# Supplementary Note: Substitutions in a Helical Minibinder Against a Bacterial SCP2 Domain-Containing Protein

## Starting design

The target was an SCP2 domain-containing protein from Bacteria, possibly one domain of a longer chain. Every structure and every binding effect described here was computed; none was measured in a laboratory.

Target sequence: MAKYLSQEWCDLYKEAINNSKAYEEAAKTWEGDFYFITEPGGPVKETAYMYIDLYHGKCRACEIVTDSNKYKPAFTIVAPYNIWKQIATKKLDATKALITKQSKLTGDMAKVMRYTKAANELTNCTMLVTTEWLD

Starting design, a 68-residue minibinder: QNVDNMTQDEQIAYIMEILRYIADNPGLDEALVQEVLDAIVAVLFADEADKVAKLRRLRDIYRELQAQ

Predicted complex (target, then binder):
Amino acid sequence: MAKYLSQEWCDLYKEAINNSKAYEEAAKTWEGDFYFITEPGGPVKETAYMYIDLYHGKCRACEIVTDSNKYKPAFTIVAPYNIWKQIATKKLDATKALITKQSKLTGDMAKVMRYTKAANELTNCTMLVTTEWLD
Amino acid sequence: QNVDNMTQDEQIAYIMEILRYIADNPGLDEALVQEVLDAIVAVLFADEADKVAKLRRLRDIYRELQAQ
Repeated sequence: MAKYLSQEWCDLYKEAINNSKAYEEAAKTWEGDFYFITEPGGPVKETAYMYIDLYHGKCRACEIVTDSNKYKPAFTIVAPYNIWKQIATKKLDATKALITKQSKLTGDMAKVMRYTKAANELTNCTMLVTTEWLD
Repeated sequence: QNVDNMTQDEQIAYIMEILRYIADNPGLDEALVQEVLDAIVAVLFADEADKVAKLRRLRDIYRELQAQ
């Protein structure tokens, strides 16, 4: 069991992604890194940054970052904690969250929408991590 | 598809239908797929006054994508 937004959680998530054949197939041509950004609110005291480097069906890095200038990712996705939890527990589709503006993307939206199967497999991978939620 | 009187929930469902169609049909013309995706983005960022026009364009391009 790993606490959500911890480095241990990121390490397990990276392992889950890299062991997923479904993700590997769906994201075979994907190139682009992200900040997944959790806004302050609820159990989250300050903005949390999770760096995720996805490349050709593999996760090359997953890291909790304290200095947001450490990376300059191609994409950012910003949402409150409750929205990230709903996405990570598959109660809210990640693409639908963007379309309904429950999360906000910086970067090429059309490219992200082309890879909806890969987005679904990423959230399937979050379900493989035994998560200690913050609330 | 009648896009002139869609509620917001119907617009979201229509966009999700289109994205599912693209995901379920590998081998579609990549240029048309890109045009459909750009048209979806145009709907998402349109002012309310422009939404019906953007939805009509999306429908027309989606119809072309489905016809191949």

The starting design placed two of its helices on the target. From helix 1, I12, I15, M16 and L19 reached target residues K96, I99, T100, M113 and T116, while the backbone of A23 hydrogen-bonded to target K117. From helix 2, V33, L37, I40, V41 and L44 covered target I99, M109, A110, M113 and R114. Q34 hydrogen-bonded to target R114, and the backbone of L44 to target K101. The site was therefore a nonpolar patch (I99, M109, A110, M113) bordered by positive charges (K96, K101, R114, K117).

Each design below was built on the working design, meaning the best one so far by predicted binding.

## 1. I12V, M16Y and E30Y

Two substitutions fell on helix 1: I12 lay against target K96, I99 and T100, and M16 against K96. The third, at the start of helix 2, replaced E30, which only grazed target R114.

A large predicted loss followed, and the working design was kept. The model gave no reliable placement, so no new contacts can be read. One possible reason is that tyrosine is bulkier than the methionine it replaced at position 16.

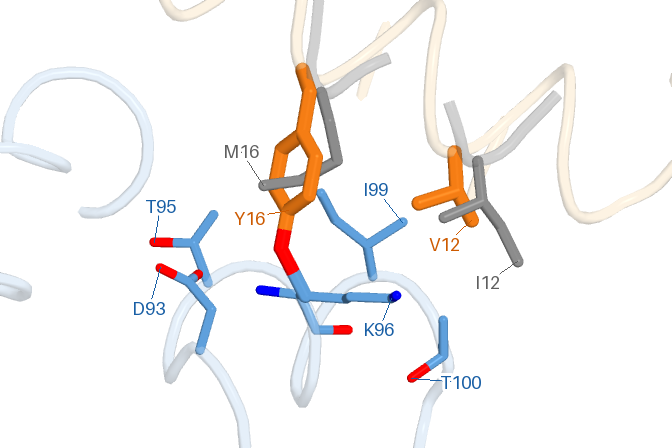
Close-up of M16Y and I12V, with the old side chains in gray, the new ones in orange and target residues D93, T95, K96, I99 and T100 in blue. Only one of the repeated predictions is pictured each time, with dashes for its possible hydrogen bonds; the description keeps to bonds found in a majority of the models.

## 2. Q34D and K54P

Q34, on helix 2, hydrogen-bonded to target R114. K54, on helix 3, had no steady contact with the target.

This design is expected to be a much weaker binder, and it was set aside. Its position on the target could not be modelled with confidence. Aspartate's charge should suit R114, so the contacts do not explain the result; proline, which fits poorly inside a helix, may have contributed through K54P.

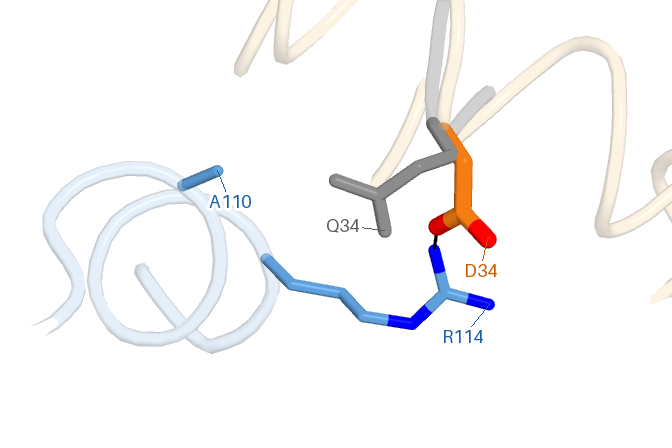
Close-up of Q34D near target residues A110 and R114.

## 3. D24Y and V41W

D24, near the end of helix 1, made slight contact with target K117. V41, in the middle of helix 2, sat against target M109 and A110.

The predicted effect was strongly negative, and the working design stood. No dependable pose emerged. Tryptophan is far larger than valine, and the space beside M109 and A110 was probably too small for it, although D24Y changed at the same time.

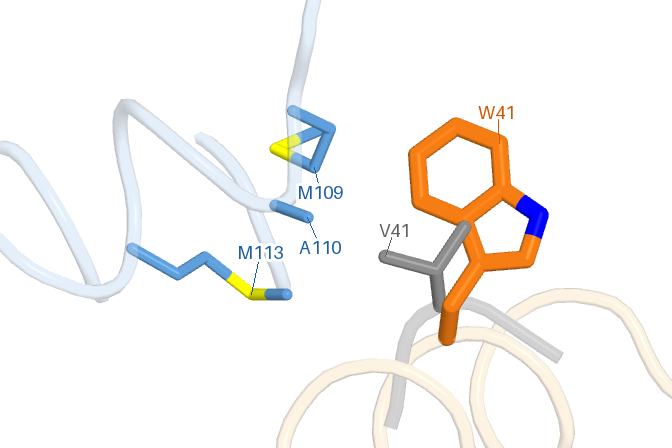
Close-up of V41W near target residues M109, A110 and M113.

## 4. I40A, V41A and F45N

All three substitutions were on helix 2. I40 touched target M113, V41 touched M109 and A110, and F45 lightly brushed K101 and M109.

Again the predicted loss was large, and nothing was carried forward. The modelled placement was too uncertain to interpret. Together the substitutions removed much of the nonpolar surface facing M109, A110 and M113, a likely reason for the loss.

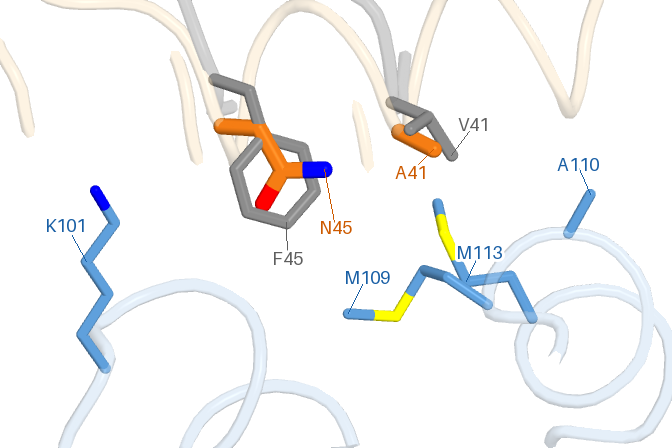
Close-up of V41A and F45N near target residues K101, M109, A110 and M113.

## 5. A23L, E30S and V41M

A23, on helix 1, lay against target K117 and hydrogen-bonded to it through its backbone. On helix 2, E30 grazed target R114 and V41 contacted M109 and A110.

The design was predicted to bind less well, by a clear margin, and was not adopted. The binder settled in a different pose: M41 now met target D93, T95, K96 and I99, while L23 and S30 had no steady contact. The longer methionine may not have fitted the original arrangement, but the three substitutions cannot be separated.

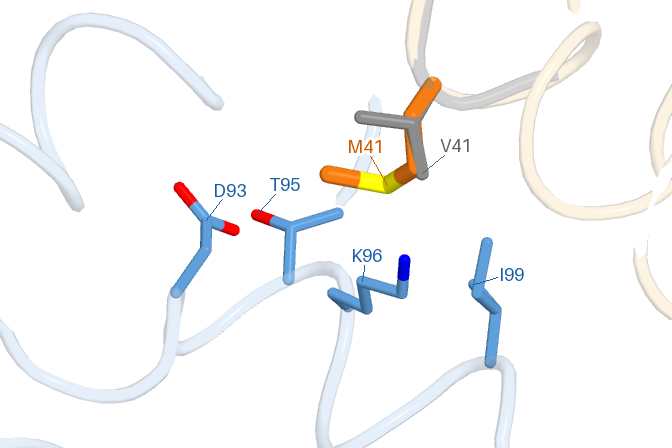
Close-up of V41M near target residues D93, T95, K96 and I99, with the old binder laid onto the new pose.

## 6. L19I, L37E and I40N

L19, on helix 1, packed against target M113 and T116. On helix 2, L37 covered target A110, M113 and R114, and I40 touched M113.

The outcome was a large predicted loss, leaving the working design unchanged. The new interface could not be placed reliably. L37E and I40N put a charge and a polar amide where nonpolar side chains had faced M113, which probably cost binding.

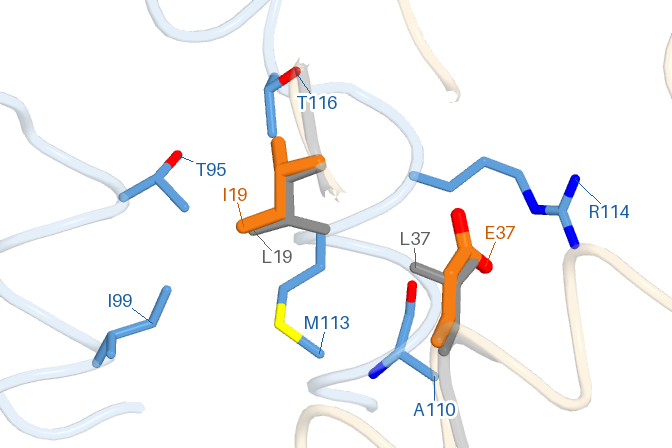
Close-up of L19I and L37E near target residues T95, I99, A110, M113, R114 and T116, with the variant laid onto the earlier design's pose.

## 7. I15L and Q34E

I15, on helix 1, rested on target I99. Q34, on helix 2, hydrogen-bonded to target R114.

Despite the modest chemical changes, this is expected to be a far weaker binder, and the working design was retained. The model did not settle on a credible pose. Leucine is as nonpolar as isoleucine, and glutamate's charge is opposite to that of R114, so the contacts offer no clear explanation.

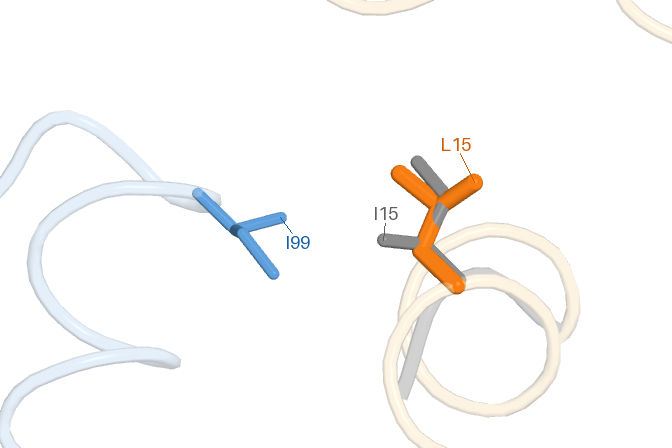
Close-up of I15L near target residue I99.

## 8. I12W, I15L and I40L

On helix 1, I12 contacted target K96, I99 and T100, and I15 contacted I99. On helix 2, I40 contacted M113.

The predicted effect was negative and large; the design was dropped. Its contacts could not be assigned with any assurance. The size of tryptophan at position 12 is a plausible cause, though I15L and I40L came with it.

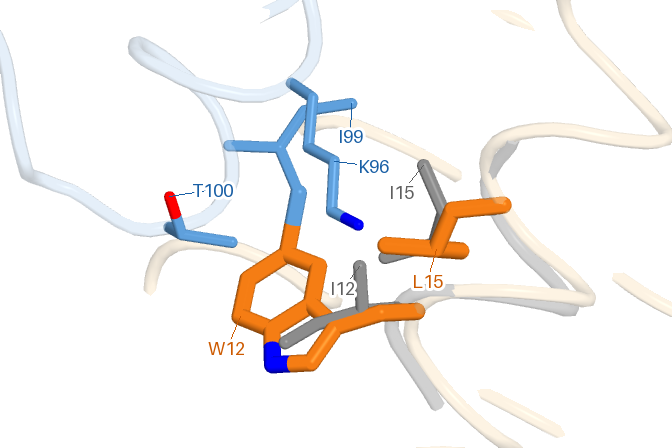
Close-up of I12W and I15L near target residues K96, I99 and T100.

## 9. L19A, E30Q and L44P

L19, on helix 1, covered target M113 and T116. On helix 2, E30 grazed R114, while L44 lay on I99 and hydrogen-bonded through its backbone to K101.

Predicted binding fell sharply, and the working design remained in place. No trustworthy pose was obtained. Proline tends to disrupt helices, so L44P may well have disturbed this end of helix 2, but its share of the loss is unknown.

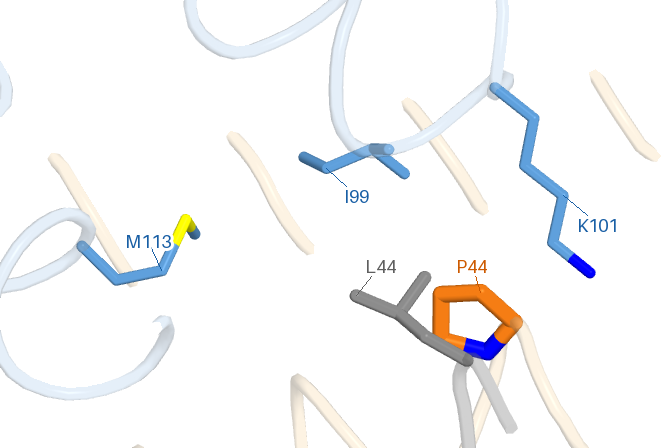
Close-up of L44P near target residues I99, K101 and M113.

## 10. A31E, Q34D and L37Y

All three positions were on helix 2. A31 had no steady target contact, Q34 hydrogen-bonded to target R114, and L37 packed against A110, M113 and R114.

A large loss was predicted, so the substitutions were discarded. The binder's placement was not resolved with confidence. Tyrosine is bulkier and more polar than leucine, which may suit the surface around A110 and M113 poorly.

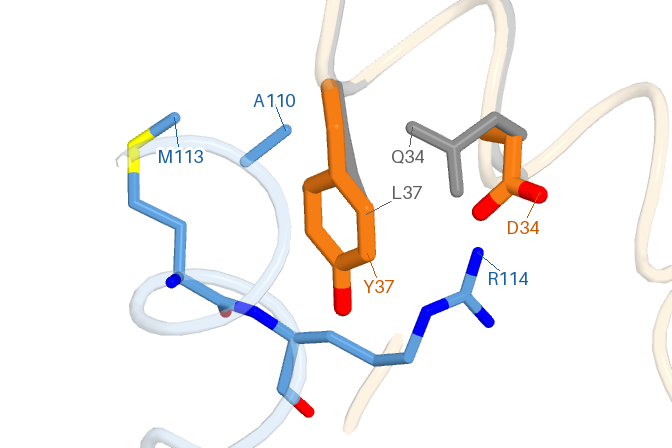
Close-up of L37Y and Q34D near target residues A110, M113 and R114, with the variant laid onto the earlier design's pose.

## 11. R20G and L37M

R20, on helix 1, had no steady contact with the target. L37, on helix 2, lay on target A110, M113 and R114.

Here there was a clear predicted gain, and the design became the new working design, carrying G20 and M37. M37 kept the same three neighbors, and G20 touched nothing steadily. The contacts do not explain the improvement, nor do they show which substitution brought it.

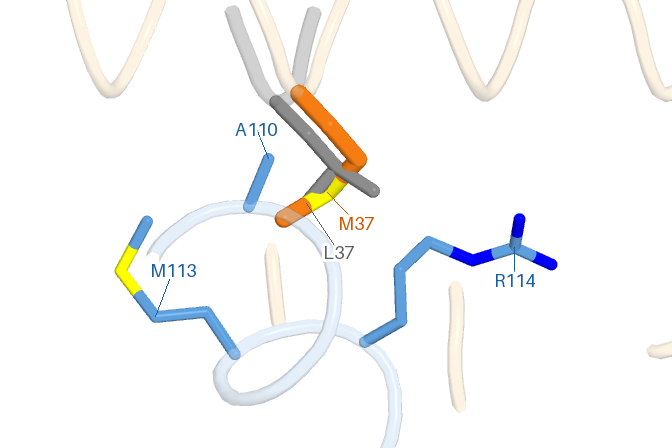
Close-up of L37M near target residues A110, M113 and R114.

## 12. E30Y and M37V

Both substitutions were on helix 2. In the new working design, E30 formed a salt bridge with target R114, and M37 packed against A110, M113 and R114.

The design is expected to be a much weaker binder, and the working design was kept. No firm pose was available for comparison. Tyrosine cannot supply the negative charge that paired with R114, a likely part of the loss, although valine also shortened the side chain at position 37.

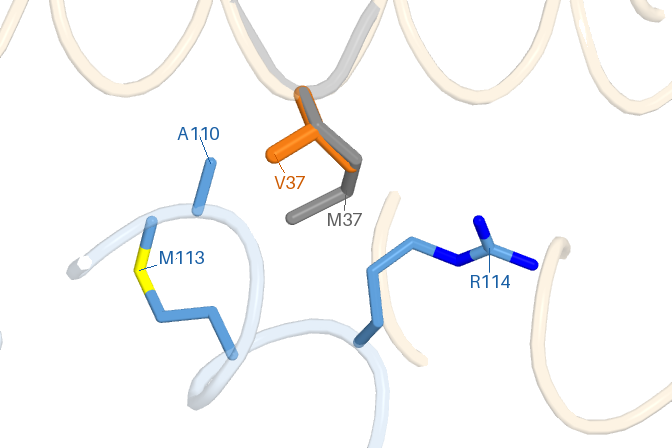
Close-up of M37V near target residues A110, M113 and R114, with the variant laid onto the earlier design's pose.

## 13. Q8R, M37L and F45S

Q8, near the start of helix 1, had no steady target contact. On helix 2, M37 covered target A110, M113 and R114, and F45 lightly touched M109. M37L restored the original leucine.

The predicted effect was positive and clear, so this became the working design, with R8, G20, L37 and S45. The side chain of R8 hydrogen-bonded to the backbone of target T100, and L37 kept all three neighbors. S45 made no steady contact, and L19, A23 and L44 lost their packing on T116, K117 and M113 respectively. The new hydrogen bond may have helped, but no substitution was tested alone.

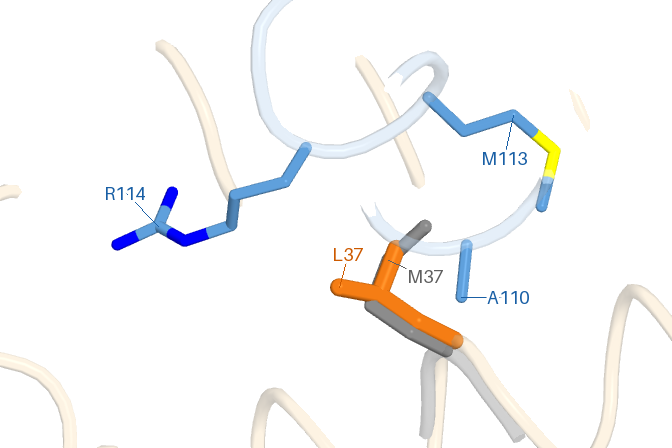
Close-up of M37L near target residues A110, M113 and R114.

## 14. L37F, D38L and L44D

On helix 2, L37 packed against target A110, M113 and R114, D38 only skimmed A110, and L44 lay on I99.

Predicted binding dropped by a large margin, and the design was not carried forward. F37 held the same three neighbors, and D24 gained a salt bridge with target K117. However, I40 lost M113, V41 lost M109 and A110, L38 had no steady contact, and D44 barely met I99 and K101. A charge beside nonpolar I99 is one probable cost.

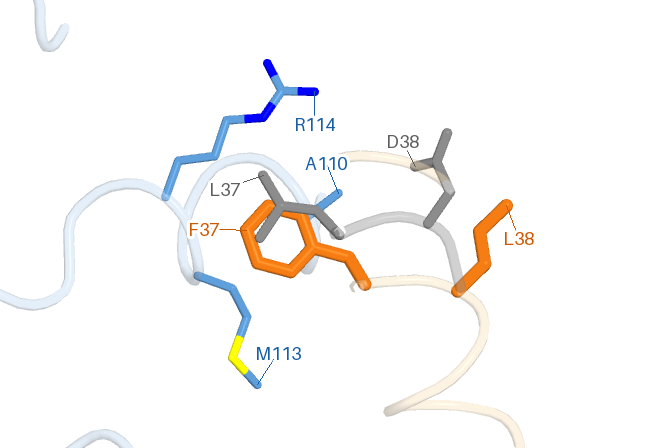
Close-up of L37F and D38L near target residues A110, M113 and R114.

## 15. E30K and L37Y

E30, on helix 2, formed a salt bridge with target R114. L37, on the same helix, contacted A110, M113 and R114.

The result was a large predicted loss, and the working design stayed. The binder shifted to another pose, in which Y37 lay against target I99 and T100 and K30 had no steady contact. Lysine carries the same charge as R114, so the salt bridge could not persist; this probably contributed.

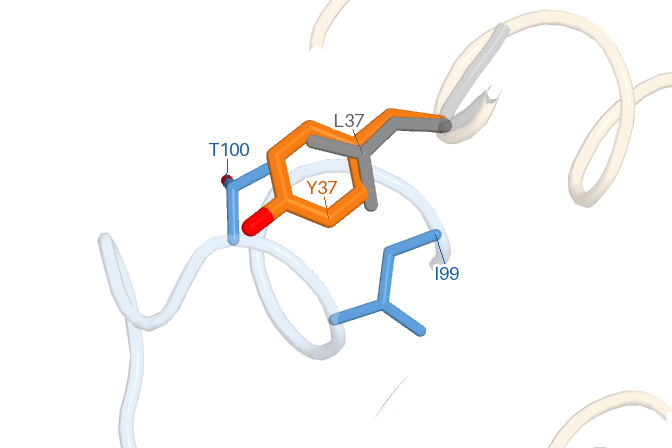
Close-up of L37Y near target residues I99 and T100, with the old binder laid onto the new pose.

## 16. A23E, Q34K and S45K

A23, on helix 1, and S45, on helix 2, had no steady target contact in the working design. Q34, on helix 2, made only marginal contact with A110.

Predicted binding was essentially unchanged, and the working design was retained. E23 packed along target R114 to K117, and its side chain hydrogen-bonded to T116 and to the backbone of Y115, T116 and K117. D24 gained a salt bridge with K117, L19 regained T116, and M16 exchanged K96 for I99. V41 lost A110, while K34 and K45 touched nothing steadily. Why so many added contacts brought no predicted gain is unclear.

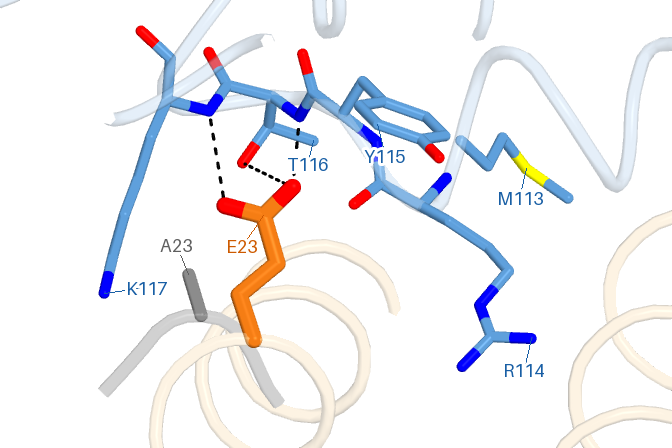
Close-up of A23E near target residues M113, R114, Y115, T116 and K117.

## 17. S45K and E64Q

S45, on helix 2, and E64, on helix 3, both lacked steady contact with the target.

The model foresaw no meaningful difference, and the working design was left as it was. K45 and Q64 also made no steady contact, which fits the neutral result.

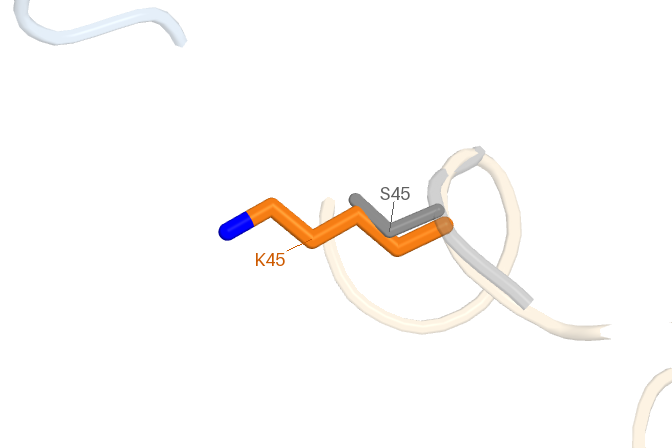
Close-up of S45K, with no target residue close enough to be drawn.

## 18. R8K, I22L and L44I

On helix 1, the side chain of R8 hydrogen-bonded to the backbone of target T100, and I22 packed against R114. On helix 2, L44 rested on I99.

The predicted change was negligible, and the substitutions were not adopted. K8 and L22 lost their contacts, and I12 lost I99. In return, I44 kept I99 and its backbone hydrogen-bonded to K101, M16 reached I99, A23 packed on K117, and D24 formed a salt bridge with K117. These gains may have offset the losses.

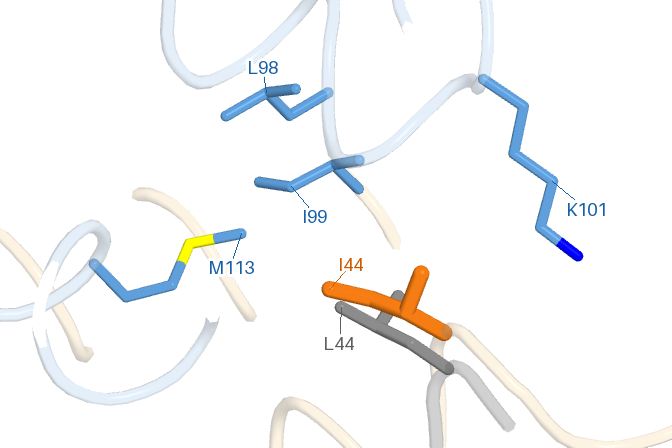
Close-up of L44I near target residues L98, I99, K101 and M113.

## 19. R8Q, L19N and L44V

On helix 1, the side chain of R8 hydrogen-bonded to the backbone of target T100, and L19 packed on M113. On helix 2, L44 lay on I99.

This design was predicted to be a weaker binder, by a plain margin, and the working design was kept. Q8 lost its contact, I12 lost I99 and M16 lost K96. N19 touched M113 and T116, while V44 kept I99 and its backbone hydrogen-bonded to K101. A polar amide in place of leucine beside M113 may have been unfavorable, but the effects cannot be divided.

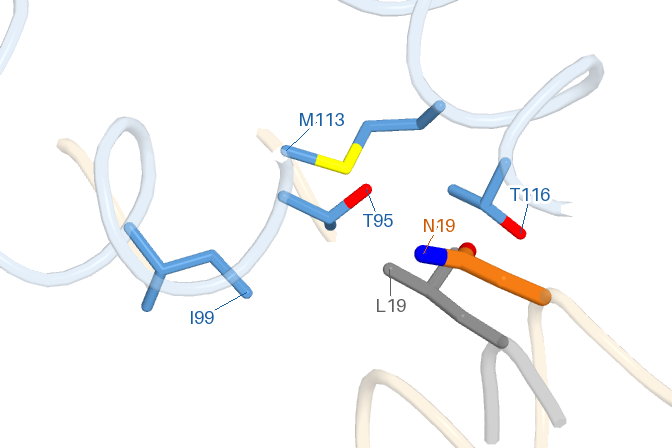
Close-up of L19N near target residues T95, I99, M113 and T116.

## Final design

The best design overall was the one from section 13. It differs from the start by Q8R, R20G and F45S, with leucine at position 37 as at the outset. Relative to the start, it carries a large predicted gain, and its interface was modelled with confidence.

Final design: QNVDNMTRDEQIAYIMEILGYIADNPGLDEALVQEVLDAIVAVLSADEADKVAKLRRLRDIYRELQAQ

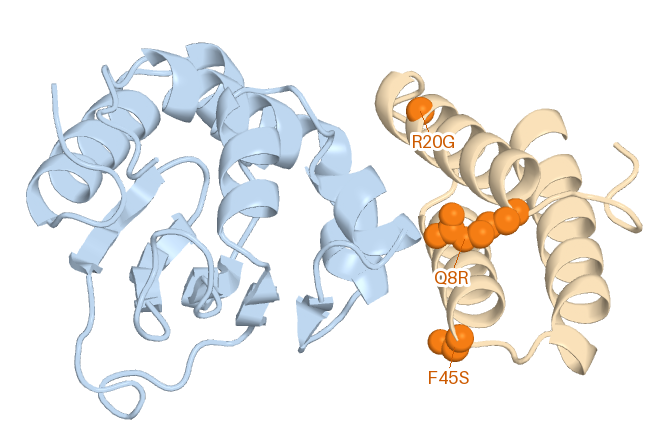
The whole final complex, with the target in pale blue, the binder in pale orange and the side chains that differ from the start as orange spheres.

## What this target wants from a binder

The predictions favor a nonpolar face shared by two helices. On helix 1, I12, I15, M16 and L19 meet target K96, I99, T100 and M113; on helix 2, L37, I40, V41 and L44 meet I99, M109, A110, M113 and R114. Most changes to these residues came with predicted losses, usually in company with others, so the cost of each remains uncertain.

Position 37 calls for a flexible, nonpolar side chain of medium size. Leucine and methionine both appeared in improved designs, whereas valine, phenylalanine, tyrosine and glutamate appeared only in much weaker ones. At position 41, valine is the safest choice, since alanine, methionine and tryptophan all accompanied losses. Position 44 tolerated isoleucine in a neutral design; proline and aspartate are best avoided.

Around the patch, charge matters. Glutamate at position 30 suits target R114, and every replacement tried there accompanied a predicted loss. Arginine at position 8 can reach the backbone of T100, though a design with lysine there was predicted to do as well. Position 45 does not need its original phenylalanine: serine belongs to the best design, and lysine was neutral twice.

Finally, contacts alone are a poor guide. A23E added many without a predicted gain, and L37F kept all of its neighbors in a design that lost heavily. The predictions favor preserving the whole nonpolar face over adding contacts at its edge.